User: The target is an HTH merR-type domain-containing protein.

Target sequence: MPPGSSRAVTPLDDDDYPAYTMGRAAEMLGTTPAFLRALGEHRLITPLRSEGGHRRYSRYQLRIAARARELVDQGTPIDAACRIVILEDQLEEAQRINEELRAQGREQPKTSA

Starting minibinder sequence: QQEEWLEEILEIIQFFTSLLRKVRRKARSGGSSEDLLELIEKAEPAATFIIRFFRKARREARR

Backbone model:
């Protein structure tokens, strides 16, 4: 059983797997733990907690945080930055669903599962 | 039928993509926070409608 992870749910391609500590996430983003906590306070990111109660971040959450950091670096207030990133994330999800539905309509028999 | 409404929805998605580019440009320009928030507030209900629509459509298609 791998330490620090759920037993059976950790494929490396799982963007939602909470692989990263707050410190590592901050290092990877070139930011601070305080910034990551602020994103949580503004409801952009809700990190999962490890068994020890420590915040863990997924690759998806790191991408979301990077987008918010970019806006804040350019002078956008953090509340607005979080709302902008949420809007962008929702639109991107809609685009993915639209592509999925279009693919089903064109070549459905081979891709159904 | 379903292909036709998907084409129309694609245009709506492209419209919102353009809208979010405008939001980002406004944010970068450093203009009034009130102007930026007003634009965000206008976008949020439409985005909510679109995402709920697509999530519902995906749910029904997976049945």

All structures and binding effects discussed here, however plausible, are computed rather than measured.

The first candidate mutates the binder's second helix, where Glu41 grazes target Arg83, Arg55 forms a salt bridge with target Glu93, and Ala57 brushes target Leu101. Are E41D, R55F and A57H tolerated without loss of affinity?

Model: No, predicted affinity drops, so the starting design remains the parent. Asp41 pairs with target Arg83, but Phe55 and His57 find no lasting partner. Target Glu93 loses its salt bridges to both binder Arg55 and Arg58, a plausible cause, though the mutations are not separated.

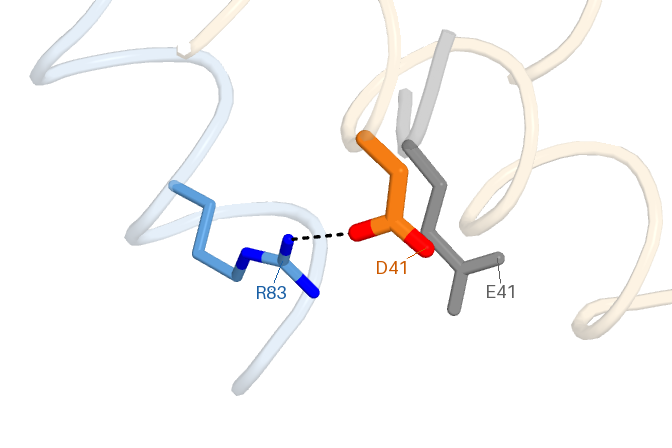
E41D beside target Arg83, with the old side chain in gray, the new one in orange and target residues in blue. Here and below, any dashes link polar atoms that lie close in one sampled model; the text follows the consensus of the predictions, so the two can differ.

User: Binder Leu36 lightly touches target Thr76, Ala80 and Ile84, while binder Glu41 and Ile50 skim target Arg83 and Ala94, respectively. Is the L36F, E41Q, I50V variant predicted to bind more strongly?

Model: No, it appears to bind far more weakly. It cannot be placed reliably on the target, and the faint original contacts do not explain why.

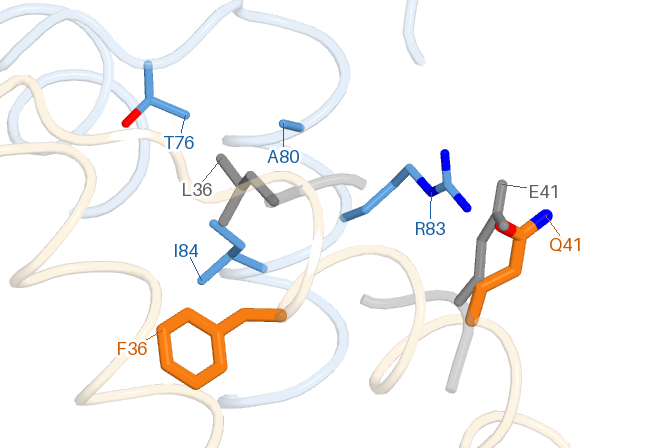
L36F and E41Q overlaid on the parent's pose, with target Thr76, Ala80, Arg83 and Ile84.

User: Binder Arg58 pairs with target Glu93 and lies against target Ile97. Should I expect R58V to leave binding intact, or change it?

Model: Expect a change for the worse. Val58 only grazes target Leu101, and binder Arg55 also loses its bridge to target Glu93. Arginine probably suits this spot because its long stem covers a hydrophobic residue while its tip reaches an acid.

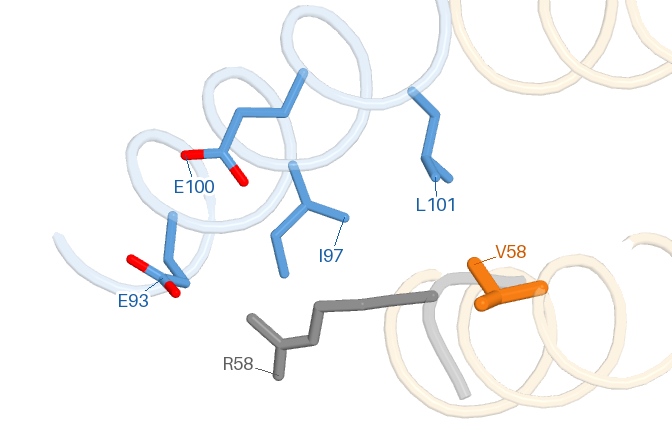
R58V with target Glu93, Ile97, Glu100 and Leu101.

User: In the binder's first helix, Arg24 bridges to target Glu70 and Glu88 and rests on target Leu71, close to the like charge of target Arg67. Is R24V neutral as far as binding goes?

Model: No, it is predicted to be beneficial, and this candidate becomes the parent. Val24 only brushes target Arg67, Ile84 and Glu88, while binder Arg28 gains a hydrogen bond to target Gln74. Relieving repulsion or crowding at position 24 may outweigh the lost salt bridges.

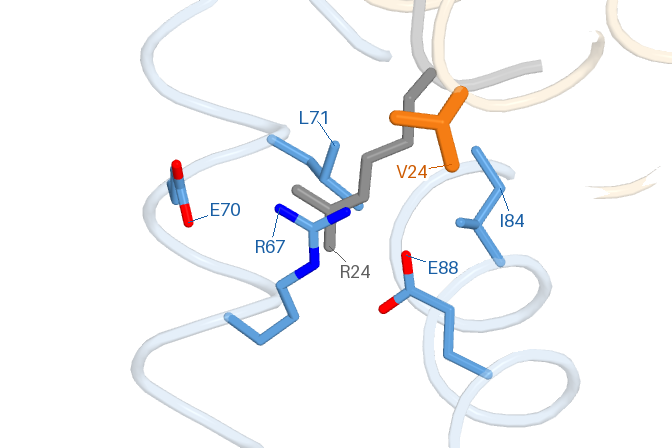
R24V with target Arg67, Glu70, Leu71, Ile84 and Glu88.

User: Binder Ile9, in the first helix, has no stable target contact, and Ser33, in the second, just reaches target Pro77. Is the effect of I9Y with S33L on affinity positive, negative, or null?

Model: Positive in the model, and both carry forward. Tyr9 settles against target Leu101 and Leu33 against target Pro77. Binder Trp5, Leu6 and Ile13 also pick up target Leu101, Arg102 and Ala94, respectively. Extra hydrophobic burial at both ends of the interface likely helps, though neither mutation can be credited alone.

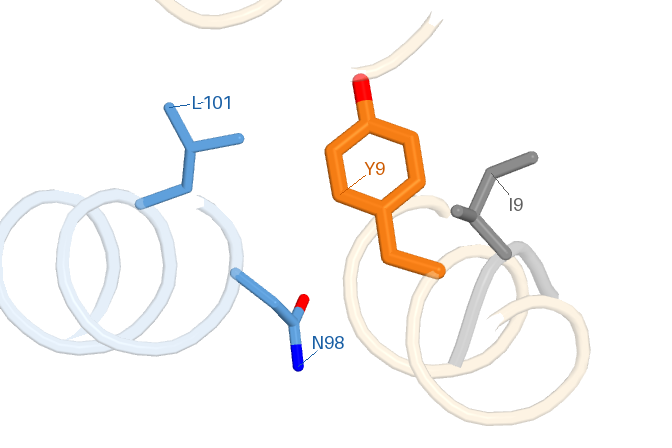
I9Y with target Asn98 and Leu101.

User: Ala27, in the binder's first helix, makes slight contact with target Thr76 and Ile84. Is A27P tolerated without loss of affinity?

Model: No, the predicted loss is large, and no dependable binding arrangement emerges. Proline lacks the backbone amide hydrogen that a helix uses for hydrogen bonding, so it probably distorts this stretch.

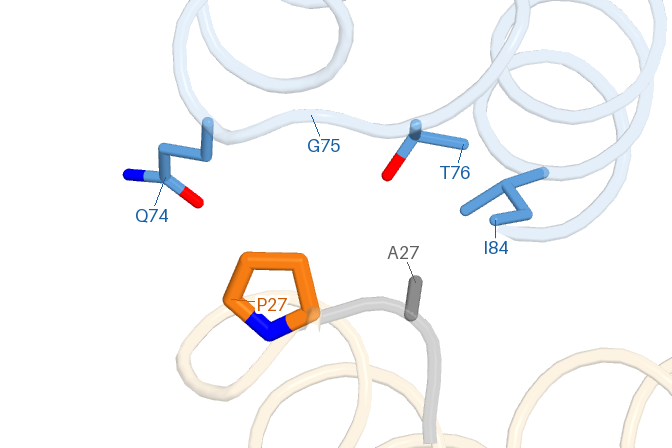
A27P overlaid on the parent's pose, with target Gln74, Gly75, Thr76 and Ile84.

User: Besides those light Ala27 contacts, the parent has Leu33 on target Pro77, and Glu44 paired with target Arg83 and lying against target Leu87. Is the A27Y, L33I, E44Y variant predicted to bind more strongly?

Model: No, it appears to bind much more weakly, and its placement is uncertain. Tyrosine cannot keep the salt bridge at 44 and may be too bulky at 27, but any of the mutations could contribute.

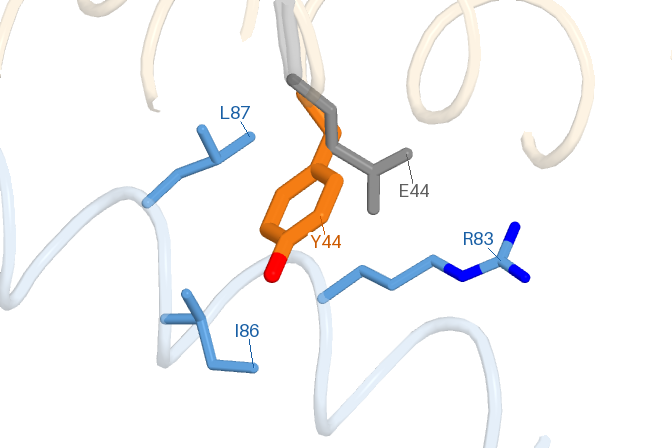
E44Y with target Arg83, Ile86 and Leu87.

User: Binder Arg28 sits near the positive charge of target Arg67, Ile51 presses on target Glu93 and Ala94, and Ala57 skims target Leu101. Should I expect R28M, I51Y and A57Q to leave binding intact, or change it?

Model: Change it for the worse, by the prediction. Met28 meets target Gln74, and Gln57 still only skims target Leu101. Tyr51 lies against target Gln90 and Glu93 but leaves target Ala94, as does binder Ile13. The ring may fit poorly over that small alanine, although its effect is not isolated.

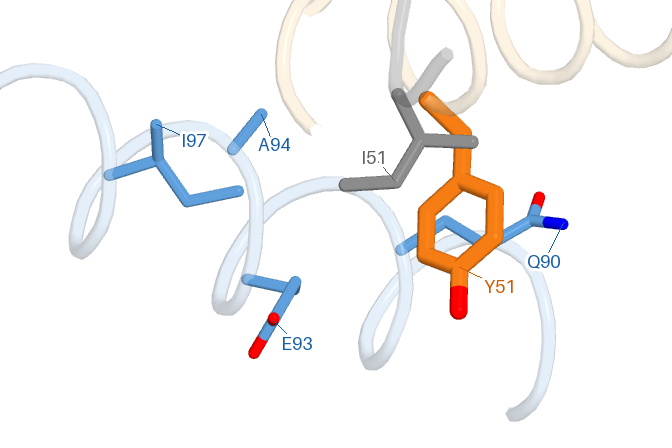
I51Y with target Gln90, Glu93, Ala94 and Ile97.

User: Binder Thr17 grazes target Leu91 and Gln95, and Arg62, near the binder's C-terminus, pairs with target Glu100. Is T17A with R62A a neutral change for binding?

Model: Yes, about neutral as modelled, so the parent stays. Ala17 nestles against target Leu91, while Ala62 has no persistent partner. Either that peripheral salt bridge matters little, or the mutations offset each other.

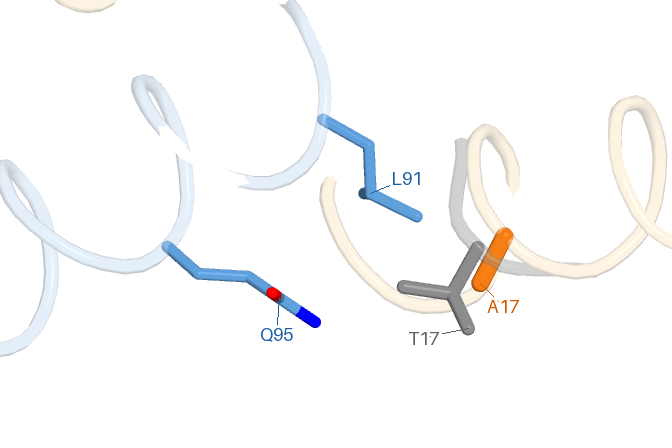
T17A with target Leu91 and Gln95.

User: The parent thus keeps Thr17 by target Leu91 and Gln95. Its Arg58 lies along target Ile97 and Glu100, and its Ala61 brushes target Leu101 and Gln104. Is the effect of T17L, R58Q and A61S on affinity positive, negative, or null?

Model: Strongly negative in the prediction, with no trustworthy complex to inspect. Losing Arg58 is a reasonable suspect given R58V, but crowding by Leu17 or serine's weaker helix preference could add to it.

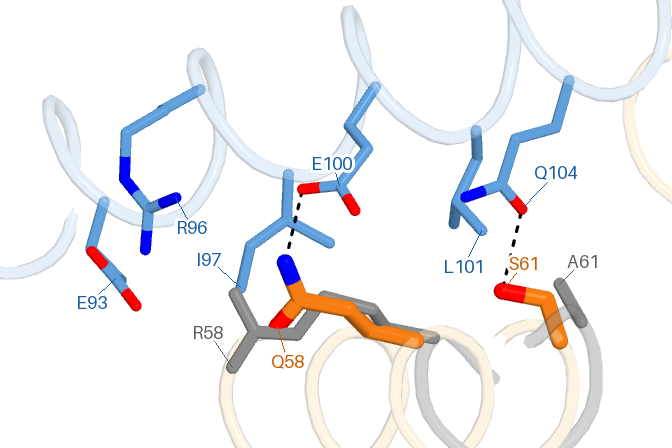
R58Q and A61S with target Glu93, Arg96, Ile97, Glu100, Leu101 and Gln104.

User: Binder Leu6 leans on target Arg102, and Ile40, in the second helix, fits against target Ala80, Arg83 and Ile84. Are L6K and I40K tolerated without loss of affinity?

Model: No, computed affinity falls sharply, and the binder shifts. Lys6 makes no lasting contact, and binder Trp5 and Tyr9 come off target Leu101. Lys40 lies against the like-charged target Arg83. New contacts, such as binder Leu10 with target Leu101, apparently cannot make up for the repulsion and lost packing.

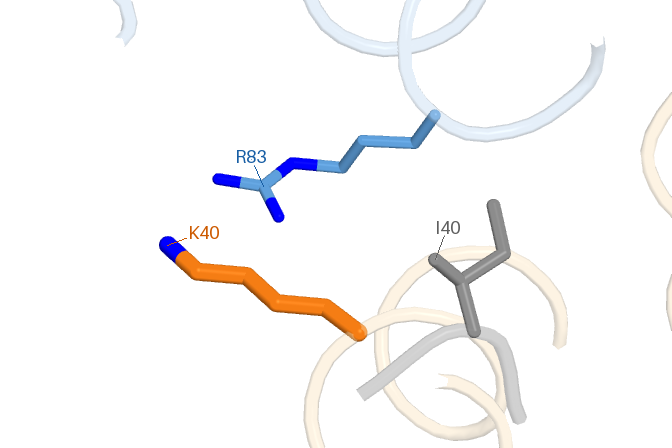
I40K beside target Arg83, with the parent overlaid on the new pose.

User: Binder Arg28 is still close to target Arg67. Is the R28V variant predicted to bind more strongly?

Model: No, it appears comparable and is not kept. Val28 lightly touches target Leu71 and Gln74. The like charges may cost little here, perhaps because an exposed arginine can turn toward water.

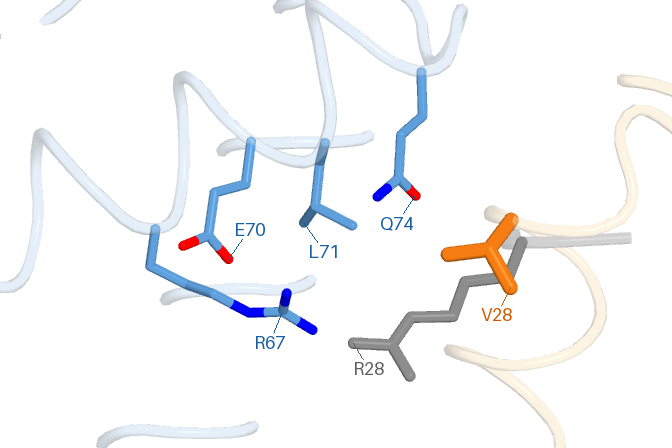
R28V with target Arg67, Glu70, Leu71 and Gln74.

User: With binder Ile40 seated on target Ala80, Arg83 and Ile84, should I expect I40K alone to leave binding intact, or change it?

Model: Expect a large change for the worse, with no convincing docked position. This mutation is therefore damaging in the model even without L6K. It probably forces a charge onto a largely hydrophobic patch, right beside the target's positive Arg83.

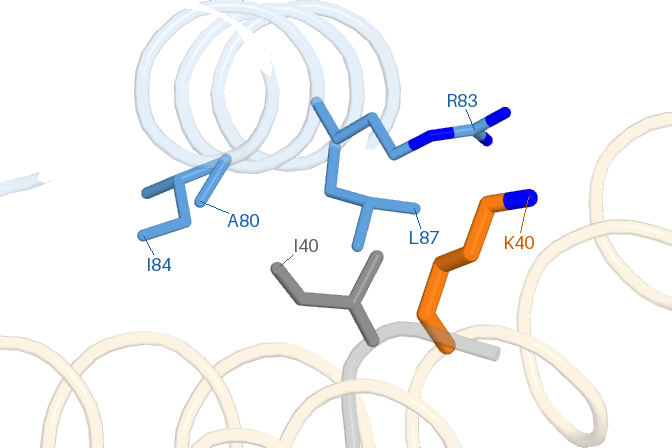
I40K with target Ala80, Arg83, Ile84 and Leu87.

User: Binder Gln1 has no regular target partner. In the first helix, Ile13 contacts target Ala94, Gln95 and Asn98, and Leu20 covers target Leu87, Glu88 and Leu91. Are Q1S, I13V and L20V together neutral for binding?

Model: No, they are predicted to be beneficial, and all enter the parent. Ser1 stays free, Val13 retains target Asn98, and Val20 keeps leucine's partners. Binder Phe16 gains target Ala94 and Thr17 closes on target Leu91, while Trp5 leaves target Leu101 and Glu44 leaves target Leu87. Smaller side chains may let the helix seat more snugly, but the individual contributions are unknown.

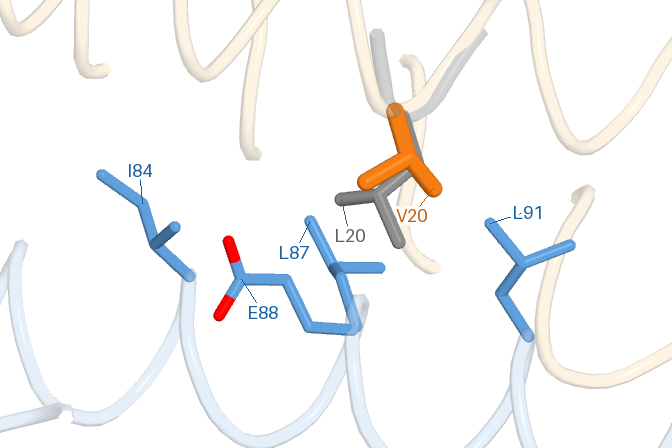
L20V with target Ile84, Leu87, Glu88 and Leu91.

User: Gln2, at the start of the binder's first helix, just reaches target Gly105 and Gln108. Is the effect of Q2L on affinity positive, negative, or null?

Model: Negative, as computed. Leu2 rests against target Gly105 and nothing is lost elsewhere, so the contacts do not explain the decline.

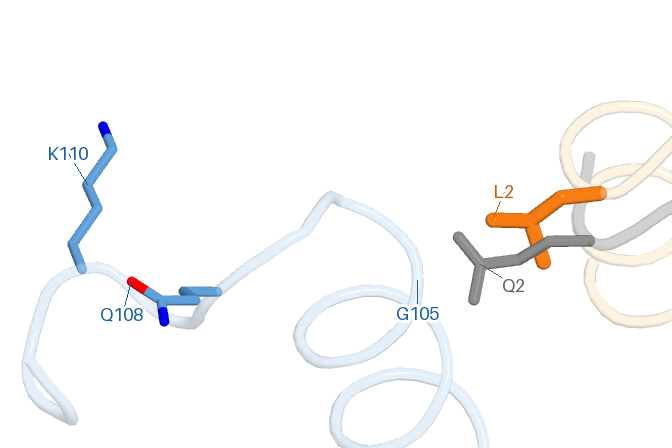
Q2L with target Gly105, Gln108 and Lys110.

User: The parent keeps Gln2 near target Gly105 and Gln108, and Ile40 on target Ala80, Arg83 and Ile84. Its Arg58 now bridges to target Glu93 across target Ile97. Are Q2N, I40R and R58K tolerated without loss of affinity?

Model: No, a large loss is predicted, and the bound arrangement is unresolved. A positive charge at 40 is the likeliest cause, by analogy with I40K. Whether lysine can replace Arg58 cannot be judged from this combination.

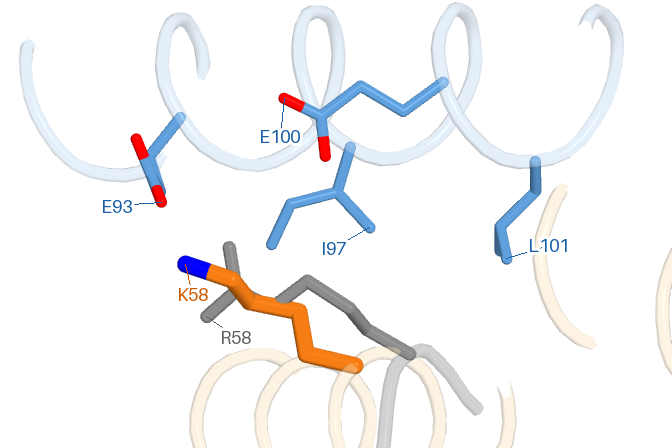
R58K with target Glu93, Ile97, Glu100 and Leu101.

User: Which design is best overall, and what does this target want from a binder?

Model: The best carries Q1S, I9Y, I13V, L20V, R24V and S33L. It is predicted to bind far better than the start, with a confidently modelled interface.

Its sequence: SQEEWLEEYLEIVQFFTSLVRKVVRKARSGGSLEDLLELIEKAEPAATFIIRFFRKARREARR

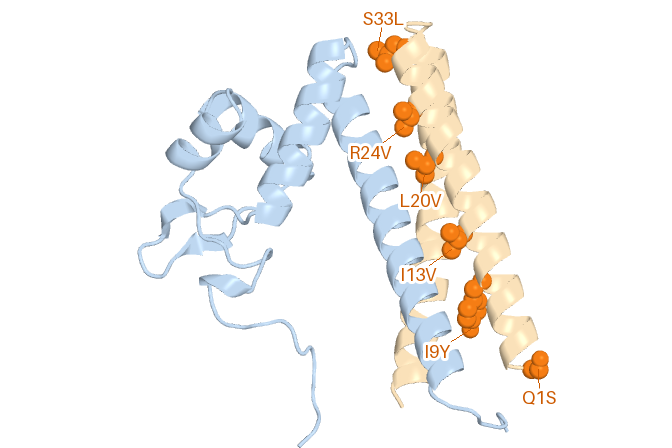
The final complex, with the target in pale blue, the binder in pale orange and side chains that differ from the start as orange spheres.

The predictions favor a long hydrophobic face laid along the target's helical surface. Binder Ile40 covers target Ala80, Arg83 and Ile84, with binder Val23 and Ala43 on target Ile84 and Leu87. Binder Phe16, Thr17 and Val20 surround target Leu91, and Ile51 and Phe54 meet target Ala94. Compact valines are favored at binder positions 13, 20 and 24, as are Tyr9 and Leu33 against target Leu101 and Pro77, though of these substitutions only R24V is assessed alone.

Complementary charges line this face: binder Glu44 pairs with target Arg83, and binder Arg55 and Arg58 with target Glu93, with the clearest support for Arg58. Binder Arg28, and possibly Arg62, seems more replaceable. The predictions argue against a positive charge at 40, proline at 27, valine at 58 and leucine at 2, and, less certainly, against aromatic rings at 27, 44, 51 and 55.